User: The target is the iron-only hydrogenase system regulator: MQDHIILGIHIINRMKDAVQIQAIFSEFGCHIKTRLGLHDVDANACSPSGIVLLEIYGGIEIAEKMKAKLAAIPGVEVQMMHFAH

The starting antibody Fv, numbered sequentially along each chain, is: VH: DVQLQESGPSLVKPSQTLSLTCSVTGDSIRRGALSWIRKFPGNRLEYMGYVIDRDNTYYNPSLKSRISITRDTSKNQYYLDLNSVTTEDTATYYCANLLHDYWGQGTLVTVSA VL: DIVLTQSPATLSVTPGNSVSLSCRASQSVYAGLHWYQQKSHESPRLLIKAASTLESGIPSRFSGSGSGTDFTLSINSVETEDFGMYFCQQDLLSPSTFGGGTKLEIK

Structure prediction before any mutation:
Amino acid sequence: MQDHIILGIHIINRMKDAVQIQAIFSEFGCHIKTRLGLHDVDANACSPSGIVLLEIYGGIEIAEKMKAKLAAIPGVEVQMMHFAH
Amino acid sequence: DVQLQESGPSLVKPSQTLSLTCSVTGDSIRRGALSWIRKFPGNRLEYMGYVIDRDNTYYNPSLKSRISITRDTSKNQYYLDLNSVTTEDTATYYCANLLHDYWGQGTLVTVSA
Amino acid sequence: DIVLTQSPATLSVTPGNSVSLSCRASQSVYAGLHWYQQKSHESPRLLIKAASTLESGIPSRFSGSGSGTDFTLSINSVETEDFGMYFCQQDLLSPSTFGGGTKLEIK
């Protein structure tokens, strides 16, 4: 049974470093099974922040590498849900 | 403890293929990631590429299509093949798991006629 | 490719004194810069990851600072076992690249 790994990525300003963030996603594209974008909705304003959920294929070491690269960008927070089997 | 050890010939002639093995003990490589890094005379380091789960690879464009990184999970080994070598490929070659900072001891490969 | 320029190339120091080593990137790597030590006839050893995070087991006299393009490795009160080569590495964007190194030697 394969481990199940989800990366939760909170991006405070999606536009600021979009090129660098997309480059990281593209580097690991074969390891991203599912990508889901979530946006904050506010009655007073549209928020530039958002959450991306990535279902990772390829094990914990790939997920840790992706997390480390993304977390190096200011305003990007990464949390991992790891269901070891 | 996890240990990595490089092995292979120390001398390779120009135009031949340089072939190295990285043997891993202390853990299965099935879900692991392994990088190859080389250090040239003069202390310049070059990241060569990696192989990860399901044999997905990344290769440094500077090595063009000369490089192949593979693994055999039944032998718990990783392999580096570098084709068409020249004297400029003389270096100490390392296998490493950079996430956990595990490195082999390095093996010097000299390319000379 | 992102070029990392380390300076000085060689740094001579008397044990007990403090030093700073510089790494400058050709474009921003944010905090995605790591510092390695390599002593003669040994493999590289990670000291600092992500610009400023001290790796487990590394003495607290080592510290890292900086972000973007300018990074510094500091060693407070250099000890004799600290002599050797120091490399910075960026692993933010492919290909990963290394600096040319700084040799720390006894004065």
């Amino acid at each position: 049974m394969q481990d199940h790994i989800i990366l939760g990525i909170h991006i405070i300003n999606r536009m600021k470093d979009a090129v660098q963030i997309q480059a990281i996603f593209s580097e690991f594209g074969c390891h991203i099974k599912t990508r889901l974008g979530l946006h904050d909705v506010d009655a007073n304003a549209c928020s530039p922040s958002g959450i991306v959920l990535l279902e990772i294929y390829g094990g914990i070491e790939i997920a840790e590498k992706m997390k480390a690269k993304l977390a190096a960008i200011p305003g990007v927070e990464v949390q991992m849900m790891h269901f070891a089997h | 403890d996890v240990q990595l050890q490089e092995s292979g010939p120390s001398l390779v002639k120009p135009s031949q293929t340089l072939s190295l093995t990285c043997s891993v003990t202390g853990d299965s490589i099935r879900r692991g990631a392994l990088s190859w890094i080389r250090k040239f005379p003069g202390n310049r380091l070059e990241y060569m590429g990696y192989v990860i789960d399901r044999d997905n690879t990344y290769y440094n464009p500077s090595l063009k299509s000369r490089i192949s990184i593979t693994r055999d999970t039944s032998k718990n080994q990783y392999y580096l093949d570098l084709n068409s070598v020249t004297t400029e490929d003389t270096a100490t070659y390392y296998c490493a798991n950079l996430l956990h900072d595990y490195w082999g001891q390095g093996t010097l490969v000299t390319v000379s006629a | 490719d992102i070029v990392l320029t380390q300076s000085p190339a060689t740094l001579s120091v008397t044990p007990g004194n403090s030093v700073s080593l510089s790494c400058r990137a050709s474009q921003s790597v944010y905090a995605g810069l790591h510092w390695y030590q390599q002593k003669s006839h040994e493999s590289p050893r990670l000291l600092i990851k992500a610009a400023s995070t001290l790796e487990s087991g590394i003495p607290s006299r080592f510290s890292g600072s900086g972000s973007g393009t300018d990074f510094t490795l500091s060693i407070n009160s250099v000890e004799t076992e600290d002599f050797g080569m120091y490399f910075c590495q960026q692993d933010l964007l492919s290909p990963s690249t290394f600096g040319g190194g700084t040799k720390l030697e006894i004065k």

All structures and binding outcomes here are predictions from modelled interfaces, not measurements.

What does heavy I52A + N97G do?

Model: This variant is predicted to bind more tightly and becomes the best design so far. Heavy A52 keeps touching target I62 but leaves target H31, and heavy G97 gives up a hydrogen bond to target E61. In exchange, heavy Y50 engages target H31 and I62, and heavy N56 bonds to the backbone of target C30. Smaller side chains may let these neighbours settle closer.

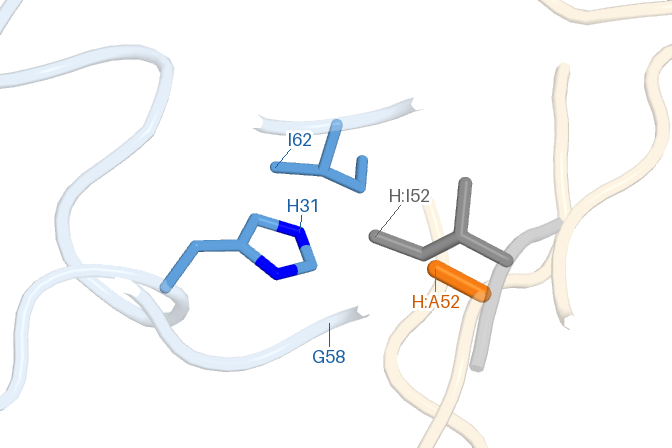
Heavy I52A is shown with the old side chain in gray, the new one in orange, and target H31, G58 and I62 in blue. The close-ups each come from a single predicted structure, whose polar contacts are dashed; only those that persist from model to model count as bonds in the text.

User: What about heavy D53F + L98Q on top of that?

Model: The pair is expected to reduce affinity, so it is dropped. Heavy F53 adds contact with target Q2 and a backbone hydrogen bond with target G58. Heavy Q98 still lies against target E61, I62 and K65, but its backbone bond moves from K65 to E61. A polar amide may suit that spot less than leucine does.

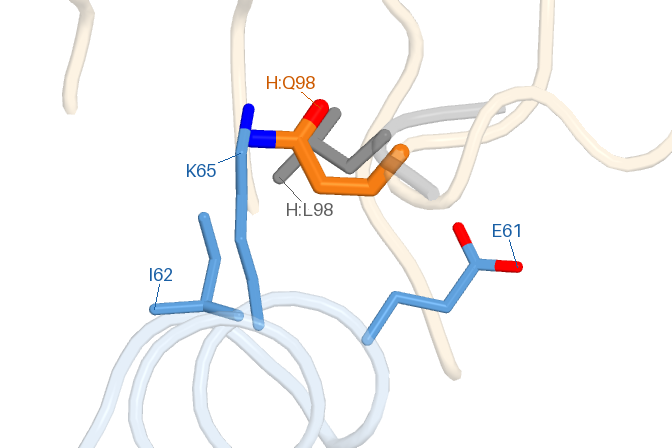
Heavy L98Q appears beside target E61, I62 and K65.

User: And heavy D53R + light L92Y?

Model: That is a predicted loss against the best design so far. Heavy R53 extends from target G58 to G59, while light Y92 keeps its backbone bond to target K69 and adds packing with target Q20 and I73. These added contacts do not explain the decline.

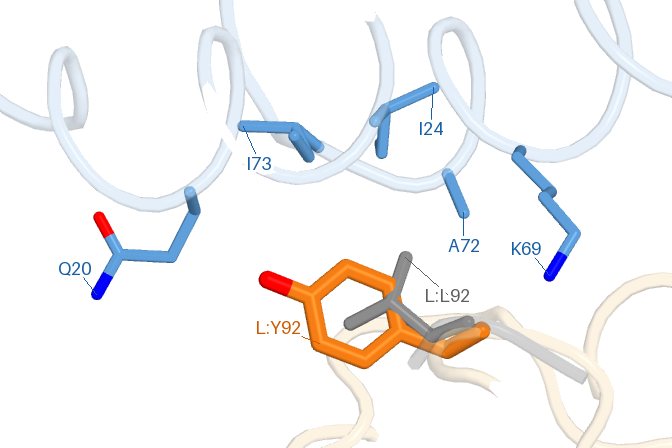
Light L92Y is drawn with target Q20, I24, K69, A72 and I73.

User: How does heavy Y50H + G97T fare?

Model: It is predicted to bind more weakly, in a different orientation. Heavy Y50 hydrogen-bonds to target H31 and rests on target I62, whereas heavy H50 meets target E61 instead. Heavy T97 finds no lasting contact. Histidine may be too short to replace tyrosine, though the threonine could also be responsible.

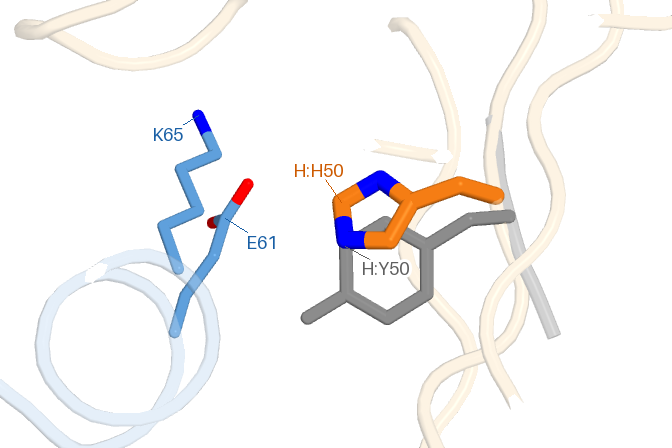
Heavy Y50H is shown near target E61 and K65, with the old binder laid onto the new pose.

User: What happens with heavy R30W + G97D?

Model: The predicted loss is large, and no reliable binding arrangement emerges. Tryptophan cannot keep the salt bridge from heavy R30 to target D3, and aspartate at heavy 97 would put a negative charge near target E61. Either could be costly.

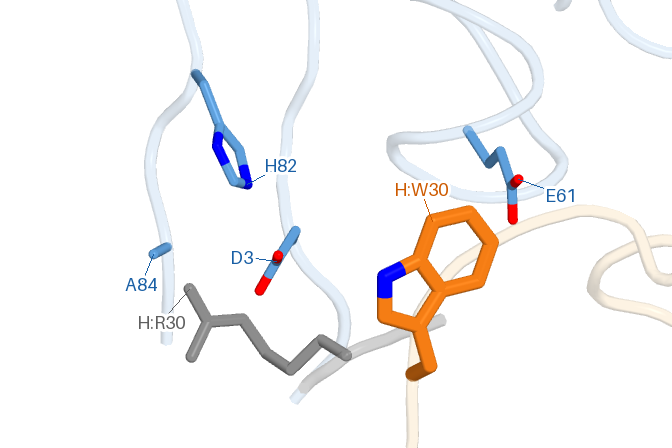
Heavy R30W is laid onto the earlier design's pose, alongside target D3, E61, H82 and A84.

User: What about heavy Y102A + light S94R?

Model: Predicted binding is essentially unchanged, and neither mutation is kept. Heavy A102 loses the tyrosine's hydrogen bond to target E61, and heavy Y50 lets go of target H31 and I62. Light R94 replaces a hydrogen bond to target E27 with a salt bridge, but sits near the like charge of target K69. The gains and costs may cancel.

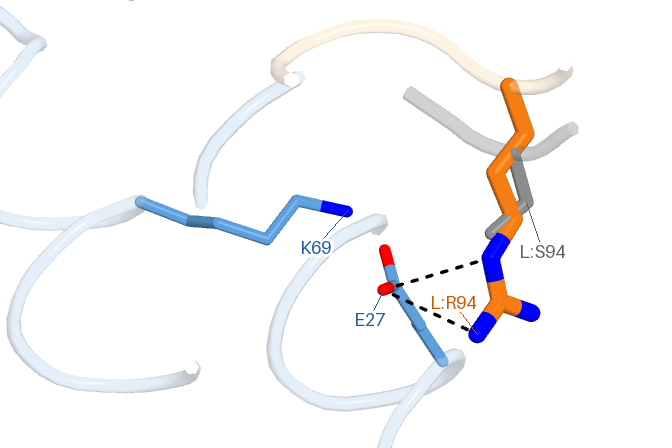
Light S94R appears with target E27 and K69.

User: And heavy R54K + G97N?

Model: Affinity is expected to fall. Heavy K54 stays against target Y57 and also reaches target Q2. Heavy N97 recovers its hydrogen bond to target E61, but heavy L98 stops packing against target E61 and I62, and heavy N56 loses its bond to target C30. The restored bond may not be worth disturbing those contacts.

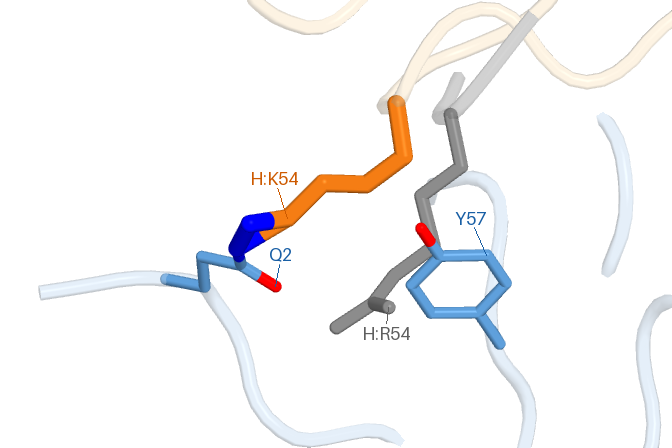
Heavy R54K is drawn beside target Q2 and Y57.

User: What does heavy A52I + L98K do?

Model: It is predicted to bind far more weakly, with no dependable placement on the target. Heavy A52 and L98 both touch target I62 beforehand. Isoleucine at heavy 52 is tolerated in the starting design, so suspicion falls more on the lysine, which would bring positive charge into a packed site beside target K65.

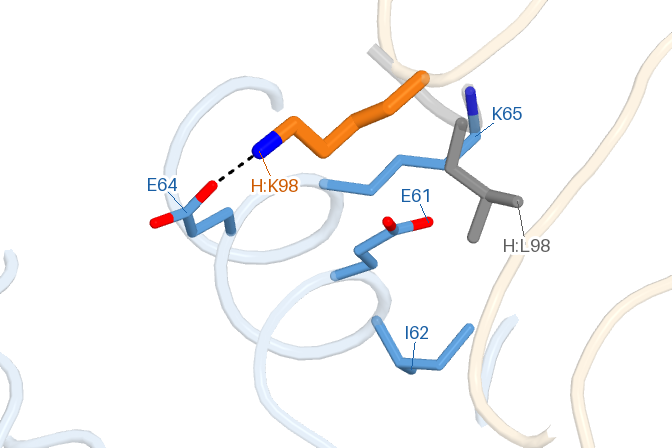
Heavy L98K is shown with target E61, I62, E64 and K65.

User: How about heavy L99F + light L92Y?

Model: This is expected to reduce affinity sharply, and the complex is too uncertain to read new contacts from. Heavy L99 lies along target E64 and K65, where a rigid ring may not fit. Light Y92 keeps its backbone bond to target K69 in its earlier pairing, but that variant is also a predicted loss, so it may contribute here.

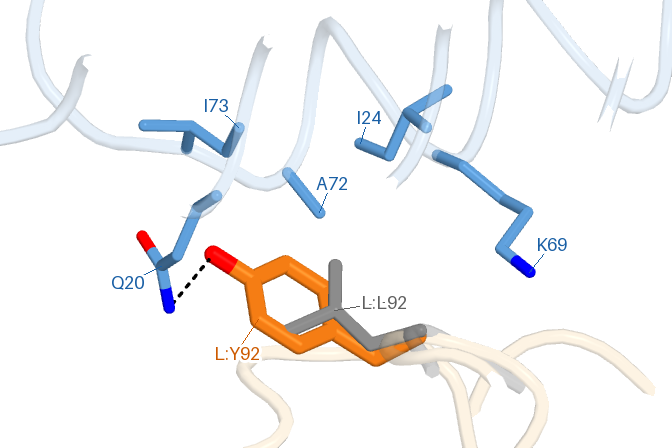
Light L92Y appears among target Q20, I24, K69, A72 and I73.

User: What comes of heavy A33G + light Y30K?

Model: A large predicted loss follows, without a trustworthy bound structure. Heavy A33 only grazes target E61, but light Y30 hydrogen-bonds to target D17 and covers target Q20, I73 and P74. Lysine probably cannot replace that broad aromatic surface, and glycine may loosen the heavy loop.

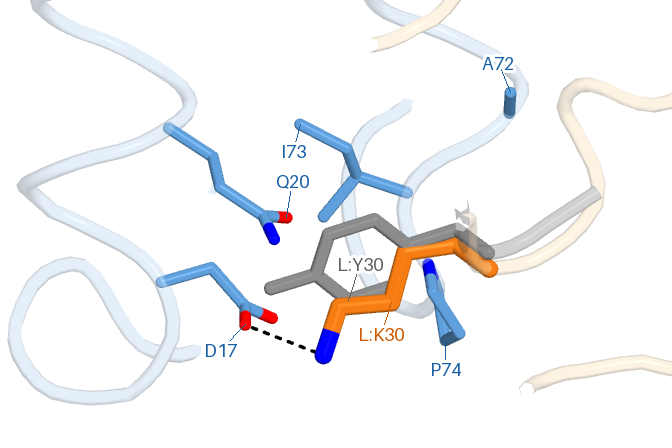
Light Y30K is drawn with target D17, Q20, A72, I73 and P74.

User: And light D91A + L93E?

Model: Much weaker binding is predicted, and the antibody has no well-defined position. Alanine removes the carboxylate that lets light D91 form salt bridges with target K65 and K69, a plausible cause. Light L93 only brushes target A23 and K69, though a charge there could carry its own cost.

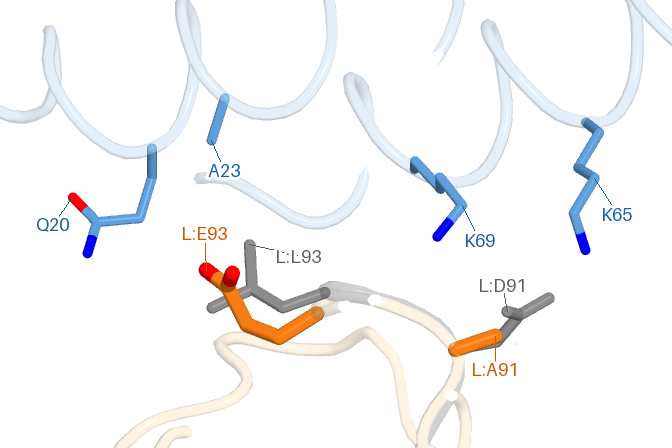
Light D91A + L93E is laid onto the earlier design's pose, near target Q20, A23, K65 and K69.

User: What about heavy H100Y + light A31K?

Model: The pair is expected to enhance affinity, and both mutations join the best design so far. Heavy H100 has no persistent contact, whereas the longer tyrosine hydrogen-bonds to target K65. Light K31 keeps the alanine's backbone bond and packing with target A72. The new bond is the visible difference, but neither mutation is tested alone.

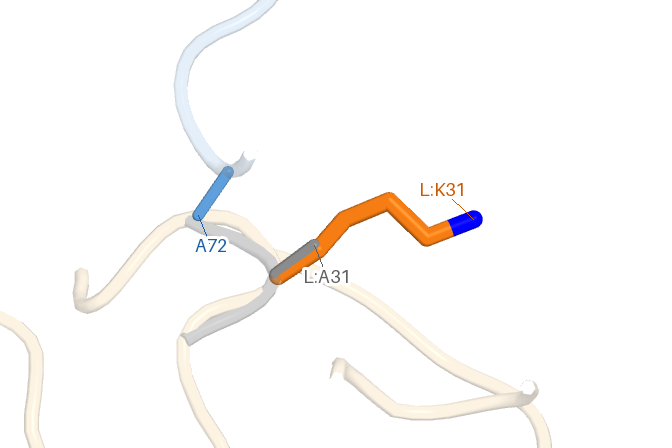
Light A31K is shown beside target A72.

User: How does light L92T + L93D fare?

Model: It is predicted to bind far more weakly, and the antibody shifts. Light T92 keeps the backbone bond to target K69 and adds another to target Q20. Light L93 skims target Q20, A23, I24 and K69, while aspartate retains only a faint touch on K69. As with glutamate earlier, an acid may be poorly suited to this partly nonpolar patch.

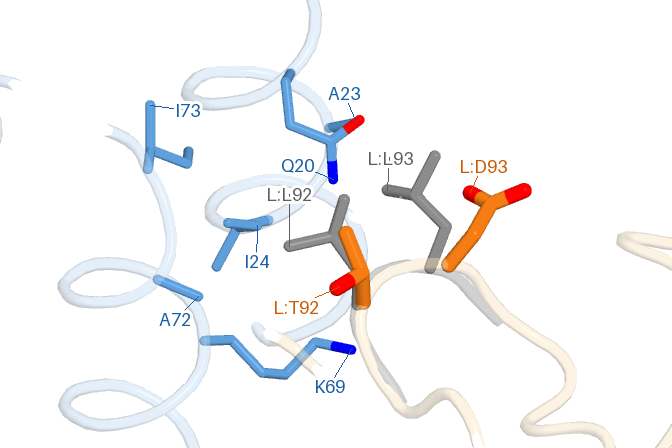
Light L92T + L93D appears with target Q20, A23, I24, K69, A72 and I73.

User: What happens with heavy R31G + G32R?

Model: This gives a predicted gain and becomes the best design so far. Both old residues merely graze target E61. Now heavy R32 packs against it and forms a salt bridge, while heavy G31 lightly meets target G59 and I60. Moving the arginine along the loop seems to aim its charge better, even though light S94 loses its hydrogen bond to target E27.

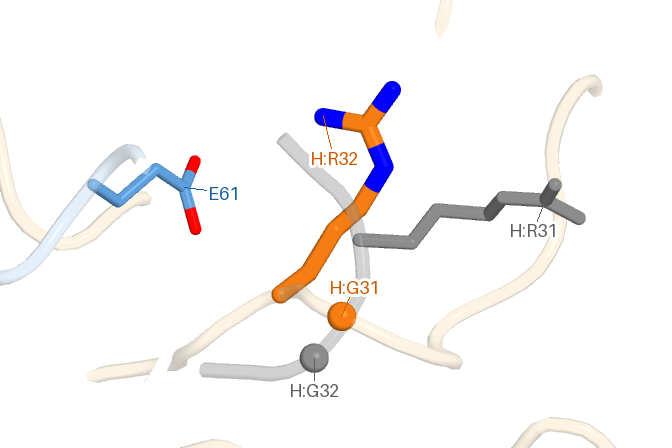
Heavy R31G + G32R is shown at target E61, with the old binder laid onto the new pose.

User: And heavy G31R + light G32K?

Model: That variant is expected to reduce affinity and is set aside. Heavy R31 gains a salt bridge to target D3 and a bond to the backbone of target H85. Light K32 presses on target A68, K69 and A72, where glycine hardly reaches. However, heavy L99 leaves target E64 and K65, and heavy Y102 loses its bond to target E61. Those contacts may matter more than the new ones.

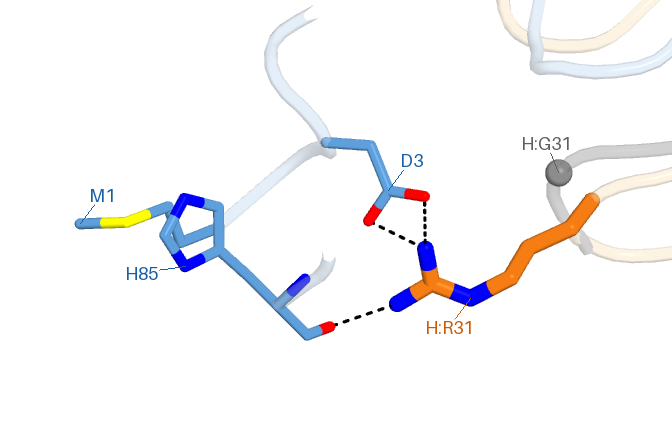
Heavy G31R is drawn with target M1, D3 and H85.

User: Which design is best overall?

Model: It carries heavy R31G + G32R + I52A + N97G + H100Y and light A31K. It is predicted to bind far more tightly than the start, with moderate confidence in the modelled interface.

Its sequence is: VH: DVQLQESGPSLVKPSQTLSLTCSVTGDSIRGRALSWIRKFPGNRLEYMGYVADRDNTYYNPSLKSRISITRDTSKNQYYLDLNSVTTEDTATYYCAGLLYDYWGQGTLVTVSA VL: DIVLTQSPATLSVTPGNSVSLSCRASQSVYKGLHWYQQKSHESPRLLIKAASTLESGIPSRFSGSGSGTDFTLSINSVETEDFGMYFCQQDLLSPSTFGGGTKLEIK

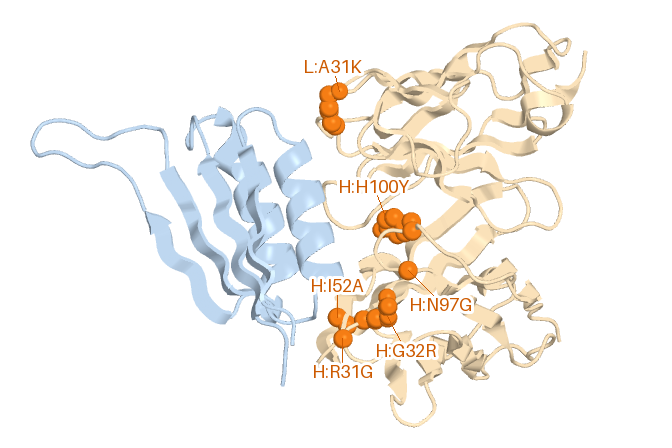
The whole complex shows the target in pale blue and the binder in pale orange, with side chains that differ from the start as orange spheres.

User: What does this target want from a binder?

Model: The predictions favor complementary charges along the target helix bearing E61, K65 and K69. Heavy R32 pairs with the glutamate and light D91 with the lysines, while heavy Y102 and Y100 add hydrogen bonds and heavy L98 and L99 supply nonpolar packing. Tyrosines also suit heavy 50, against target H31 and I62, and light 30, across target D17, Q20, I73 and P74. Small residues are favored at heavy 31, 52 and 97.

The predictions argue against polar replacements for heavy L98, bulkier residues at heavy 53, heavy 99 or light 92, acids at light 93, and removing the light Y30 ring or light D91 charge. Because the mutations come in pairs, these preferences remain inferences. Overall, the models favor preserving the packing around target E61 to K65 over adding contacts at its expense.